# Reading a nanobody interface, mutation by mutation

The only tryptophan in our target, a bacterial lumazine-binding protein, sits on a strand at a site otherwise built largely from helices and loops. What should a nanobody offer this surface? All structures and binding outcomes here are computed rather than measured.

Target: MTEREQVLAVVQGYFDALYNGSVEGFRAIFHPQAQLFTAEGGNEAALDFESYMQRVAGRVAPASRNDQRFDEVVSATIASPTTAHVRVKDALAPNHFVDELLLVKFADGWKIVCKAYAYNNAARAG

Starting nanobody: QVQLVETGGGLVQAGGSLRLSCAASGSTSSILVMGWFRQAPGKEREFVATIFWLFGSTYYADSVKGRFTISRDNGKNMVYLQMHSLKPEDTAIYYCAALRGAGGVSASSNSYWGQGTQVTVSS

The predicted pose of the binder on its target:
């Protein structure tokens, strides 16, 4: 597999983990020291990975509601042999998001080290 | 370490069908995704289909959507590629591949490949 193919496989794992609300799924693709950030509309958050997993475990998974998926890779850049950026769109109904994913390749593979996200709801985009 | 062995390749006439199988053995508990790639003579290897281990999600190259189906057998570490409506353009060596997820023991490689199986589609 090329580096790009491996990175996109990790990102697809991210979409599946998000849809299924799967802590196990996220642990397979995130660095354990990963950080998550948002500052949109006064709803600032800075979470370490375990705090993010607590949120995932405490919410109703989109899959349990059979929600429609809006997963999209907007762009993917392999900036070096060990660094990548992927911009994605996804949804946790009724909300839509744009996620900026930073990835680093470690000895045991590509992992997401940072997610920065913002709401991308149709009413707000318009 | 993960070892992959493909079977089921062969010669088939256009419009025909084949089913490829891939047996995975070794340290399979850390597999994130398995899939199929192919390489035609004089061309670069290209993606065909993947199936994710945890939830069974499937993804296909546009050129094979609606004609090929990837599936797995949870109890046997087997992945299958069912191919229908085969075209001469599908002629290639088909490789099974696997990618490890995070949290495994450090290894010499994070992706694993089978030896390949030849599929030849005659007109």
């Amino acid at each position: 597999m090329t580096e790009r193919e491996q990175v996109l496989a990790v990102v697809q794992g991210y979409f599946d983990a998000l849809y299924n609300g799967s802590v196990e799924g996220f642990r397979a693709i995130f660095h354990p020291q990963a950080q998550l950030f948002t500052a949109e509309g006064g709803n600032e958050a800075a979470l370490d990975f375990e705090s993010y997993m607590q949120r995932v475990a405490g919410r109703v998974a989109p899959a349990s509601r059979n929600d429609q998926r809006f997963d999209e890779v907007v762009s993917a850049t392999i900036a070096s042999p060990t660094t990548a950026h992927v911009r994605v769109k996804d949804a946790l109904a009724p909300n839509h998001f744009v996620d900026e994913l930073l990835l680093v390749k470690f000895a045991d593979g590509w992992k997401i080290v940072c997610k920065a996200y913002a709401y991308n709801n149709a009413a707000r985009a318009g | 370490q993960v070892q992959l062995v493909e079977t089921g390749g062969g010669l088939v006439q256009a419009g025909g069908s084949l089913r490829l199988s891939c047996a995975a053995s070794g340290s399979t508990s850390s597999i994130l995704v398995m899939g199929w790639f192919r390489q035609a003579p004089g061309k670069e290897r290209e993606f065909v289909a993947t199936i994710f281990w945890l939830f069974g999600s499937t993804y296909y190259a546009d050129s094979v959507k609606g004609r090929f189906t990837i599936s797995r057998d949870n109890g046997k570490n087997m992945v299958y590629l069912q191919m229908h409506s085969l075209k001469p353009e599908d002629t290639a060596i088909y490789y099974c591949a696997a990618l490890r997820g995070a949290g495994g023991v450090s290894a010499s490689s994070n992706s694993y490949w089978g030896q390949g199986t030849q599929v030849t589609v005659s007109s």

Numbering runs sequentially along each chain, without an antibody scheme. Residues belong to the nanobody unless marked as the target's.

The starting design uses all three binding loops, CDR1 to CDR3, while framework residues Phe37 and Trp113 rest against target Met1. Each mutant is built on, and compared with, the best design so far: the baseline.

## Lysine in place of Ser57, glutamine in place of Gly101

Problem: How do these mutations affect predicted binding?

Solution: Very negatively, and no reliable pose emerges. Ser57 in CDR2 hydrogen-bonds to target Asp16, while Gly101 in CDR3 grazes target Ala28 and Asp108. Lysine complements aspartate's charge but may be too long here; the pair cannot isolate the cause.

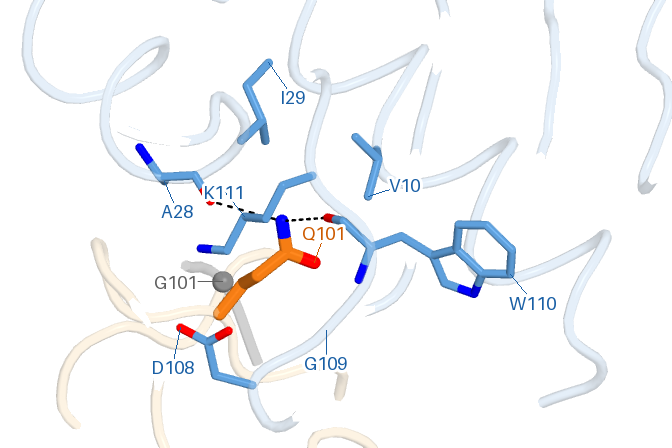
Position 101 near target Ala28, Asp108 and Trp110, with the old glycine gray, the new glutamine orange and the target blue. Only one of the repeated predictions is pictured each time, with dashes for its possible hydrogen bonds; a bond that most other predictions lack is treated as absent in the text.

## Phenylalanine in place of Leu32, methionine in place of Phe55, alanine in place of Ser57

Problem: Should this mutant engage the target more strongly?

Solution: No, far less strongly, in the prediction. Leu32 in CDR1 nestles against target Val10 and Ile29, and Phe55 in CDR2 covers target Asn20 and Ser22. Both change shape, and alanine cannot keep Ser57's hydrogen bond.

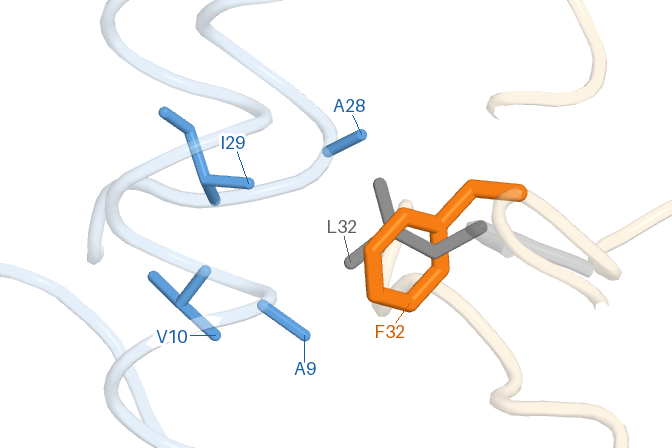
Phenylalanine replacing Leu32, near target Val10 and Ile29.

## Arginine in place of Phe52

Problem: Would this mutation be expected to raise or lower binding?

Solution: Lower it sharply, with no dependable placement. Phe52 in CDR2 lies across target Ala9, Gln12 and Gly13. This mostly nonpolar stretch of helix probably offers nothing to compensate a buried charge.

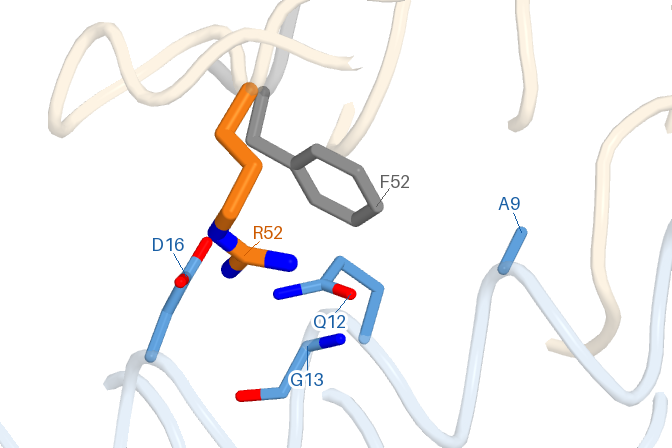
Arginine replacing Phe52, near target Ala9, Gln12 and Gly13.

## Aspartate in place of Ser29, serine in place of Gly104, tyrosine in place of Asn110

Problem: What happens to modelled binding?

Solution: It drops steeply. Ser29 has no steady contact and Gly104 only brushes target Asp108, but Asn110 in CDR3 hydrogen-bonds to the backbone of target Ala107. Replacing that small amide with a ring is one plausible cause.

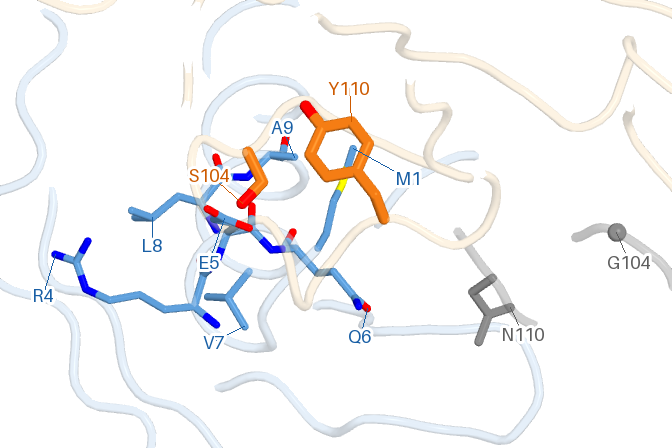
Tyrosine replacing Asn110 and serine replacing Gly104, with target Met1, Glu5 and Gln6.

## Leucine in place of Arg100, glutamine in place of Gly101, threonine in place of Val105

Problem: Will these CDR3 mutations strengthen predicted engagement?

Solution: Yes, and this becomes the baseline. Where glycine had no side chain to offer, Gln101 hydrogen-bonds to the backbone of target Trp110. Leu100 skims target Asp108, whereas arginine had no steady contact; position 105 has none before or after. Ser111 gains a bond to target Met1's backbone, while Ala102 loses its hold on target Ala28 and Lys111.

The new bonds may outweigh the losses, though no mutation earns sole credit. Since Gln101 is tolerated here, suspicion in the first mutant shifts toward Lys57.

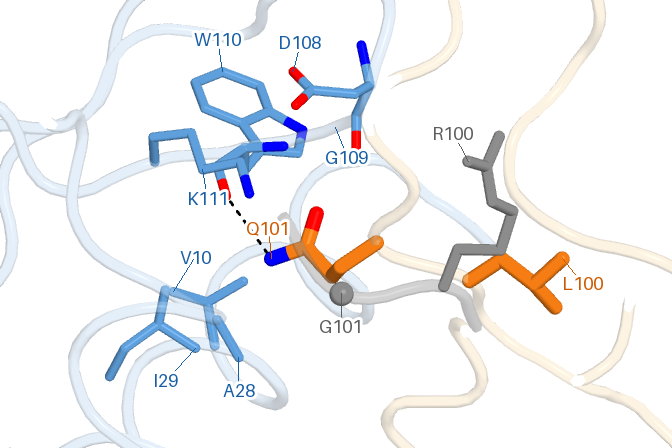
Glutamine replacing Gly101 and leucine replacing Arg100, near target Asp108 and Trp110.

## Serine in place of Val33, glutamine in place of Phe55, aspartate in place of Asn110

Problem: Is binding likely to rise or fall from the new baseline?

Solution: A large fall is predicted. Val33 only grazes target Ala9, but Phe55 loses its ring. Asn110, now lightly touching the target's loop, turns negative near target Asp108 and could be repelled.

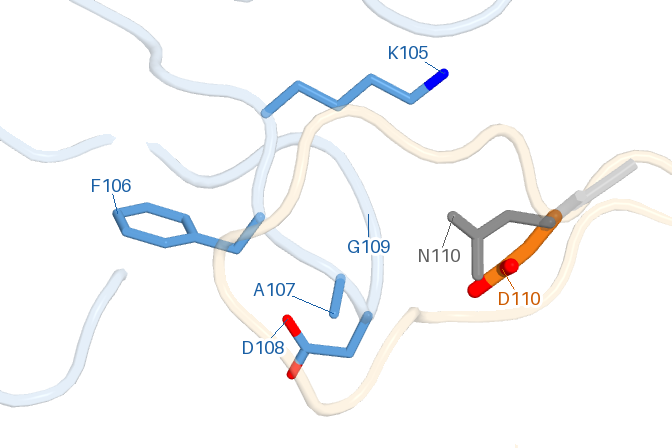
Aspartate replacing Asn110, near target Lys105, Ala107 and Asp108.

## Asparagine in place of Phe52, proline in place of Leu99, threonine in place of Leu100

Problem: How is computed binding affected?

Solution: Very negatively. Position 52 again turns polar, and CDR3 gives up Leu99's fit against target Met1 and Gln6. Proline also restricts the backbone and might reshape the loop.

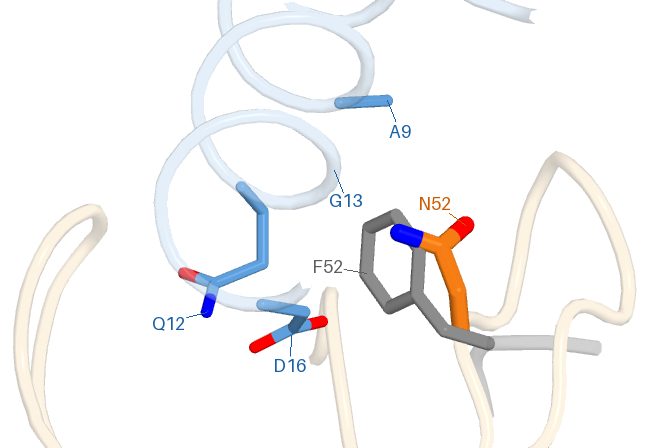
Asparagine replacing Phe52, near target Ala9, Gln12 and Gly13.

## Histidine in place of Tyr59, tyrosine in place of Ser111

Problem: Does the prediction give this pair a firmer grip?

Solution: No, a much weaker one, with no settled pose. Tyr59 in CDR2 leans on target Gln12 and hydrogen-bonds to it, which a shorter histidine may not match. Ser111 sits against target Met1, where tyrosine may lack room.

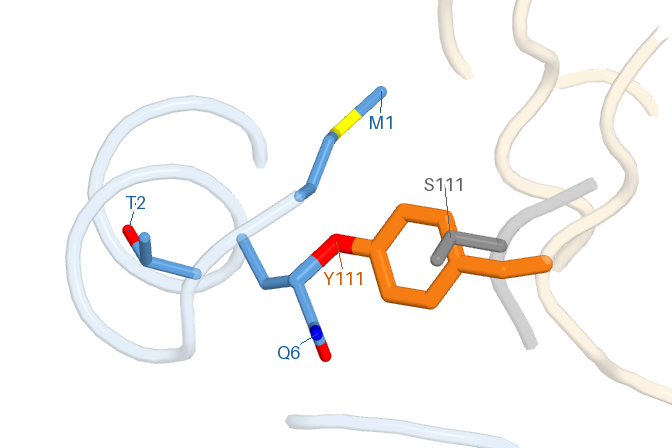
Tyrosine replacing Ser111, near target Met1 and Gln6.

## Threonine in place of Ser111

Problem: Would one added methyl group be expected to raise or lower binding?

Solution: Lower it, most likely. Thr111 still touches target Met1 but loses serine's hydrogen bond to that backbone. The branch probably hinders the hydroxyl's aim: keeping a chemical group does not guarantee keeping its bond.

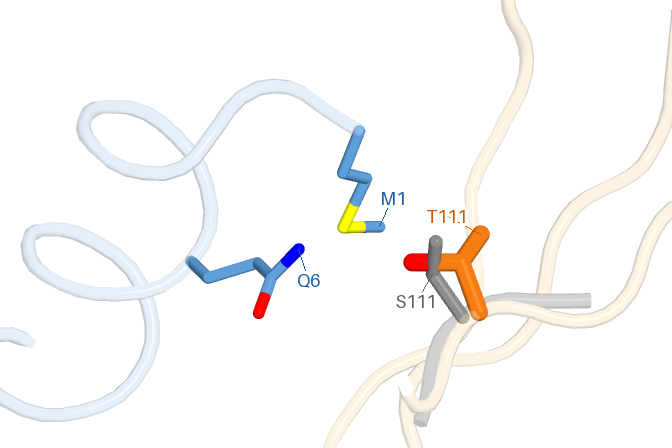
Threonine replacing Ser111, near target Met1 and Gln6.

## Aspartate in place of Leu99, arginine in place of Gly104, leucine in place of Ser111

Problem: How does predicted binding respond?

Solution: It falls heavily. Aspartate puts charge where leucine meets target Met1, and Leu111 has no hydroxyl for bonding. Gly104 skirts target Ala107 and Asp108, but any attraction arginine brings there fails to rescue the mutant.

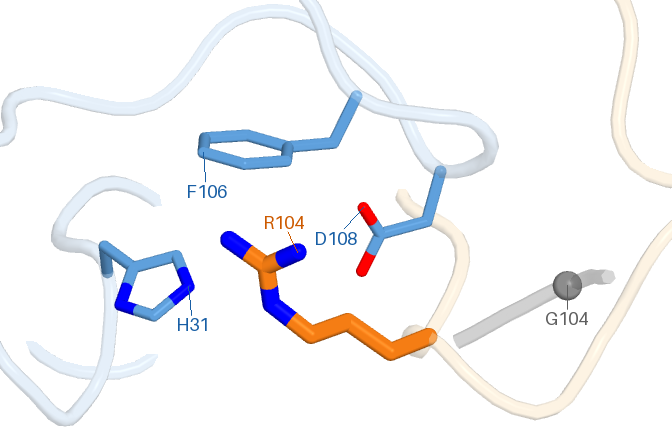
Arginine replacing Gly104, near target Phe106 and Asp108.

## Methionine in place of Leu32, asparagine in place of Leu54, serine in place of Asn110

Problem: Will this mutant bind more strongly?

Solution: No, it is predicted to bind far less strongly. Leu32 rests on target Val10, and Leu54 in CDR2 on target Glu24. Both fits may suffer, while serine shortens the reach of position 110.

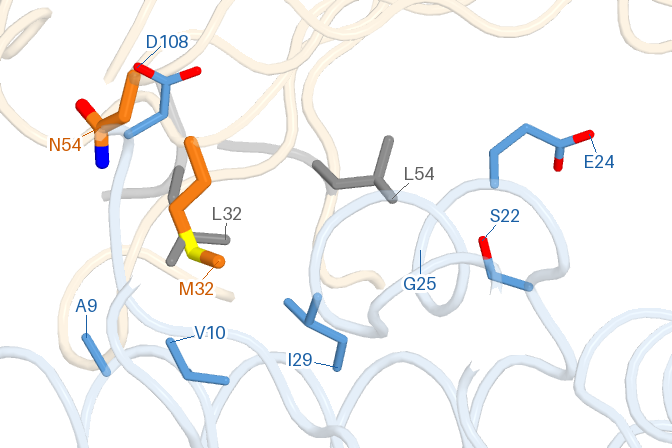
Methionine replacing Leu32 and asparagine replacing Leu54, near target Val10 and Glu24.

## Alanine in place of Leu54, methionine in place of Leu99

Problem: Should we expect higher or lower binding?

Solution: Much lower, most likely. Alanine may fall short of target Glu24, and flexible methionine may fit target Met1 and Gln6 less snugly. Staying nonpolar is apparently not enough.

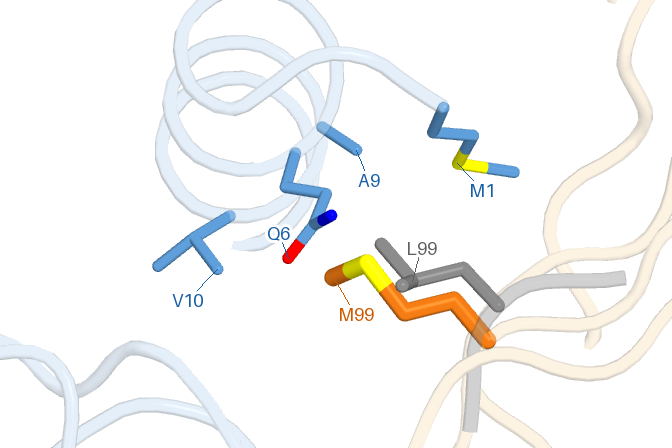
Methionine replacing Leu99, near target Met1 and Gln6.

## Isoleucine in place of Leu32, phenylalanine in place of Leu54

Problem: What does this pair do to modelled binding?

Solution: It weakens it greatly, leaving the pose uncertain. Isoleucine moves the branch facing target Val10, and phenylalanine adds bulk beside target Glu24. Shape seems to matter at one or both positions.

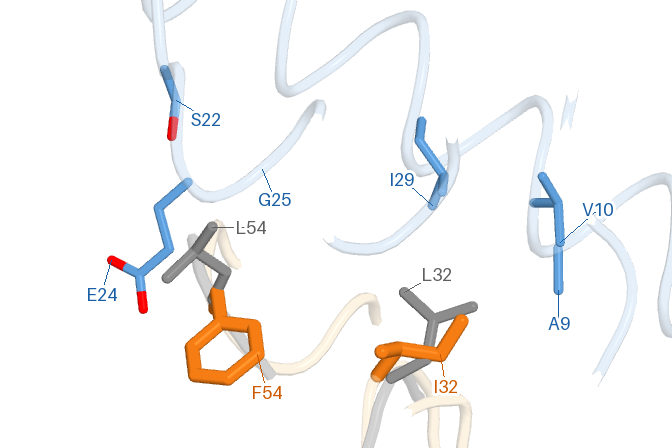
Isoleucine replacing Leu32 and phenylalanine replacing Leu54, near target Val10 and Glu24.

## Methionine in place of Phe52, phenylalanine in place of Tyr59

Problem: Will these CDR2 mutations tighten the predicted hold?

Solution: Yes, and both join the baseline. Met52 keeps contact with target Gln12 but gives up target Ala9 and Gly13, while Leu32 picks up target Ala9. Phe59 still leans on target Gln12, without tyrosine's hydrogen bond.

These contacts do not readily explain the gain. They suggest that the hydroxyl is dispensable and that position 52 needs nonpolar character more than a ring.

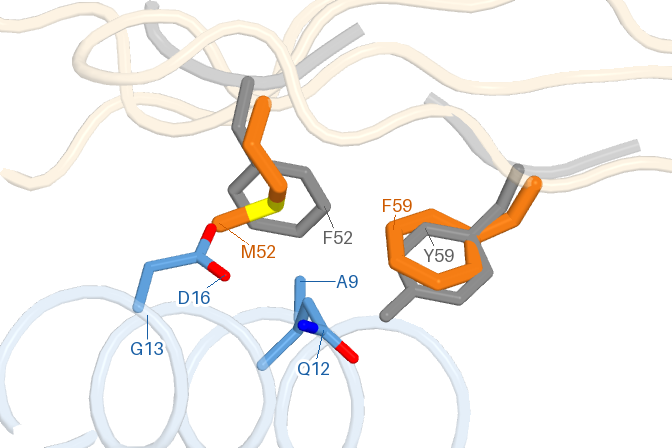
Methionine replacing Phe52 and phenylalanine replacing Tyr59, near target Ala9 and Gln12.

## Histidine in place of Phe55, valine in place of Gly103, valine in place of Ser111

Problem: Would these be expected to raise or lower binding?

Solution: Lower it greatly. In this baseline Phe55 covers target Asp16, Asn20 and Ser22, and Ser111 hydrogen-bonds to target Gln6. Histidine offers a smaller, more polar ring, and Val111 cannot make that bond. Val103 might also crowd target Ala107 and Asp108.

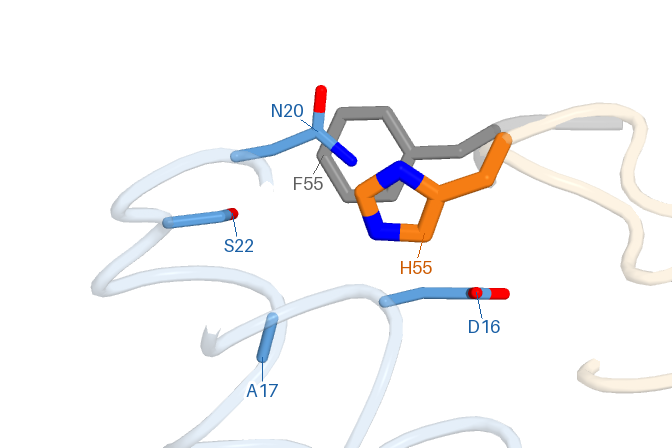
Histidine replacing Phe55, near target Asp16, Asn20 and Ser22.

## Glutamate in place of Leu54, glutamate in place of Phe59, glycine in place of Ser106

Problem: How is predicted binding affected?

Solution: Very negatively, with no trustworthy pose. Glu54 brings like charge toward target Glu24, and Glu59 removes the ring from target Gln12. Ser106 only brushes target Ala107, so the glutamates are the likelier causes.

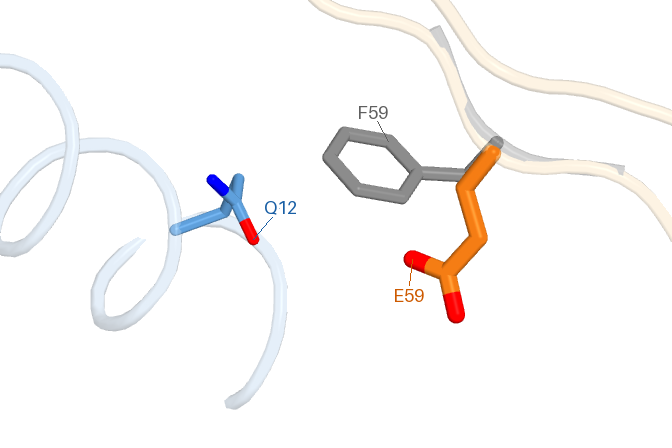
Glutamate replacing Phe59, near target Gln12.

## Glycine in place of Ser108

Problem: Will this CDR3 mutation strengthen computed binding?

Solution: Yes, and it is kept. Neither serine nor glycine makes steady contact here, so contacts cannot explain why. Glycine's backbone freedom may help the loop settle.

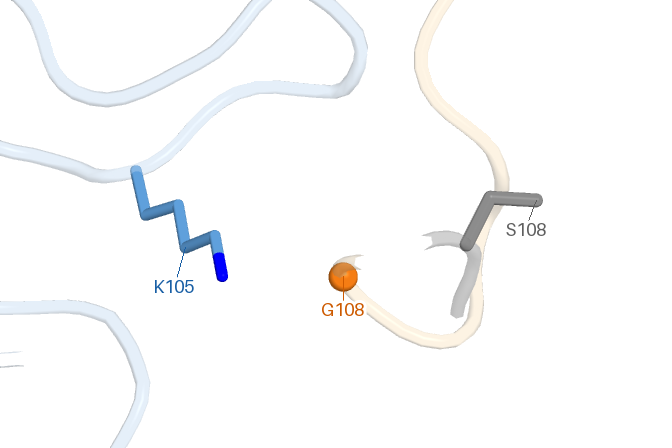
Glycine replacing Ser108, with target Lys105.

## What this target wants

That last mutant is the best overall, with a confidently modelled interface and far better predicted binding than the start. It carries forward Met52, Phe59, Leu100, Gln101, Thr105 and Gly108.

Final nanobody: QVQLVETGGGLVQAGGSLRLSCAASGSTSSILVMGWFRQAPGKEREFVATIMWLFGSTFYADSVKGRFTISRDNGKNMVYLQMHSLKPEDTAIYYCAALLQAGGTSAGSNSYWGQGTQVTVSS

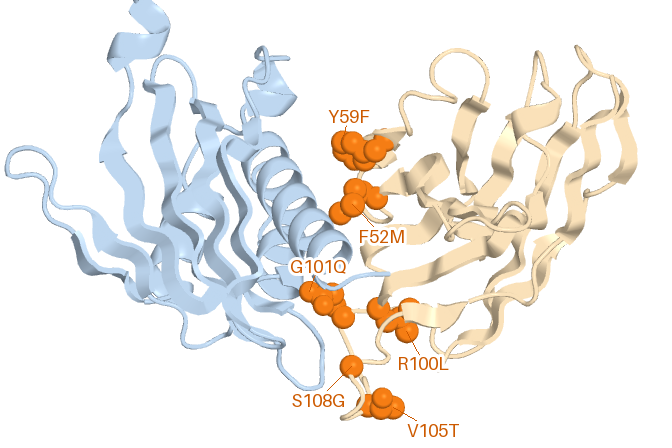
The final complex, with the target pale blue, the nanobody pale orange and changed side chains as orange spheres.

The predictions favor well-fitted nonpolar side chains along the target's helices: Leu32 on target Ala9 and Val10, Met52 and Phe59 on target Gln12, and Leu54 on target Glu24. Phe55 covers target Asp16, Asn20 and Ser22, while Phe37, Leu99 and Trp113 gather around target Met1.

They also favor neutral polar groups of the right length: Ser57 for target Asp16, Ser111 for target Gln6, and Gln101 and Asn110 for the backbones of target Trp110 and Ala107. Behind these contacts, glycine suits position 108.

Single mutations argue against arginine at 52 and threonine at 111. Combined mutations caution, less firmly, against reshaping the leucines at 32, 54 and 99, replacing Phe55 or Ser57, and placing acids beside the target's own Glu24 and Asp108.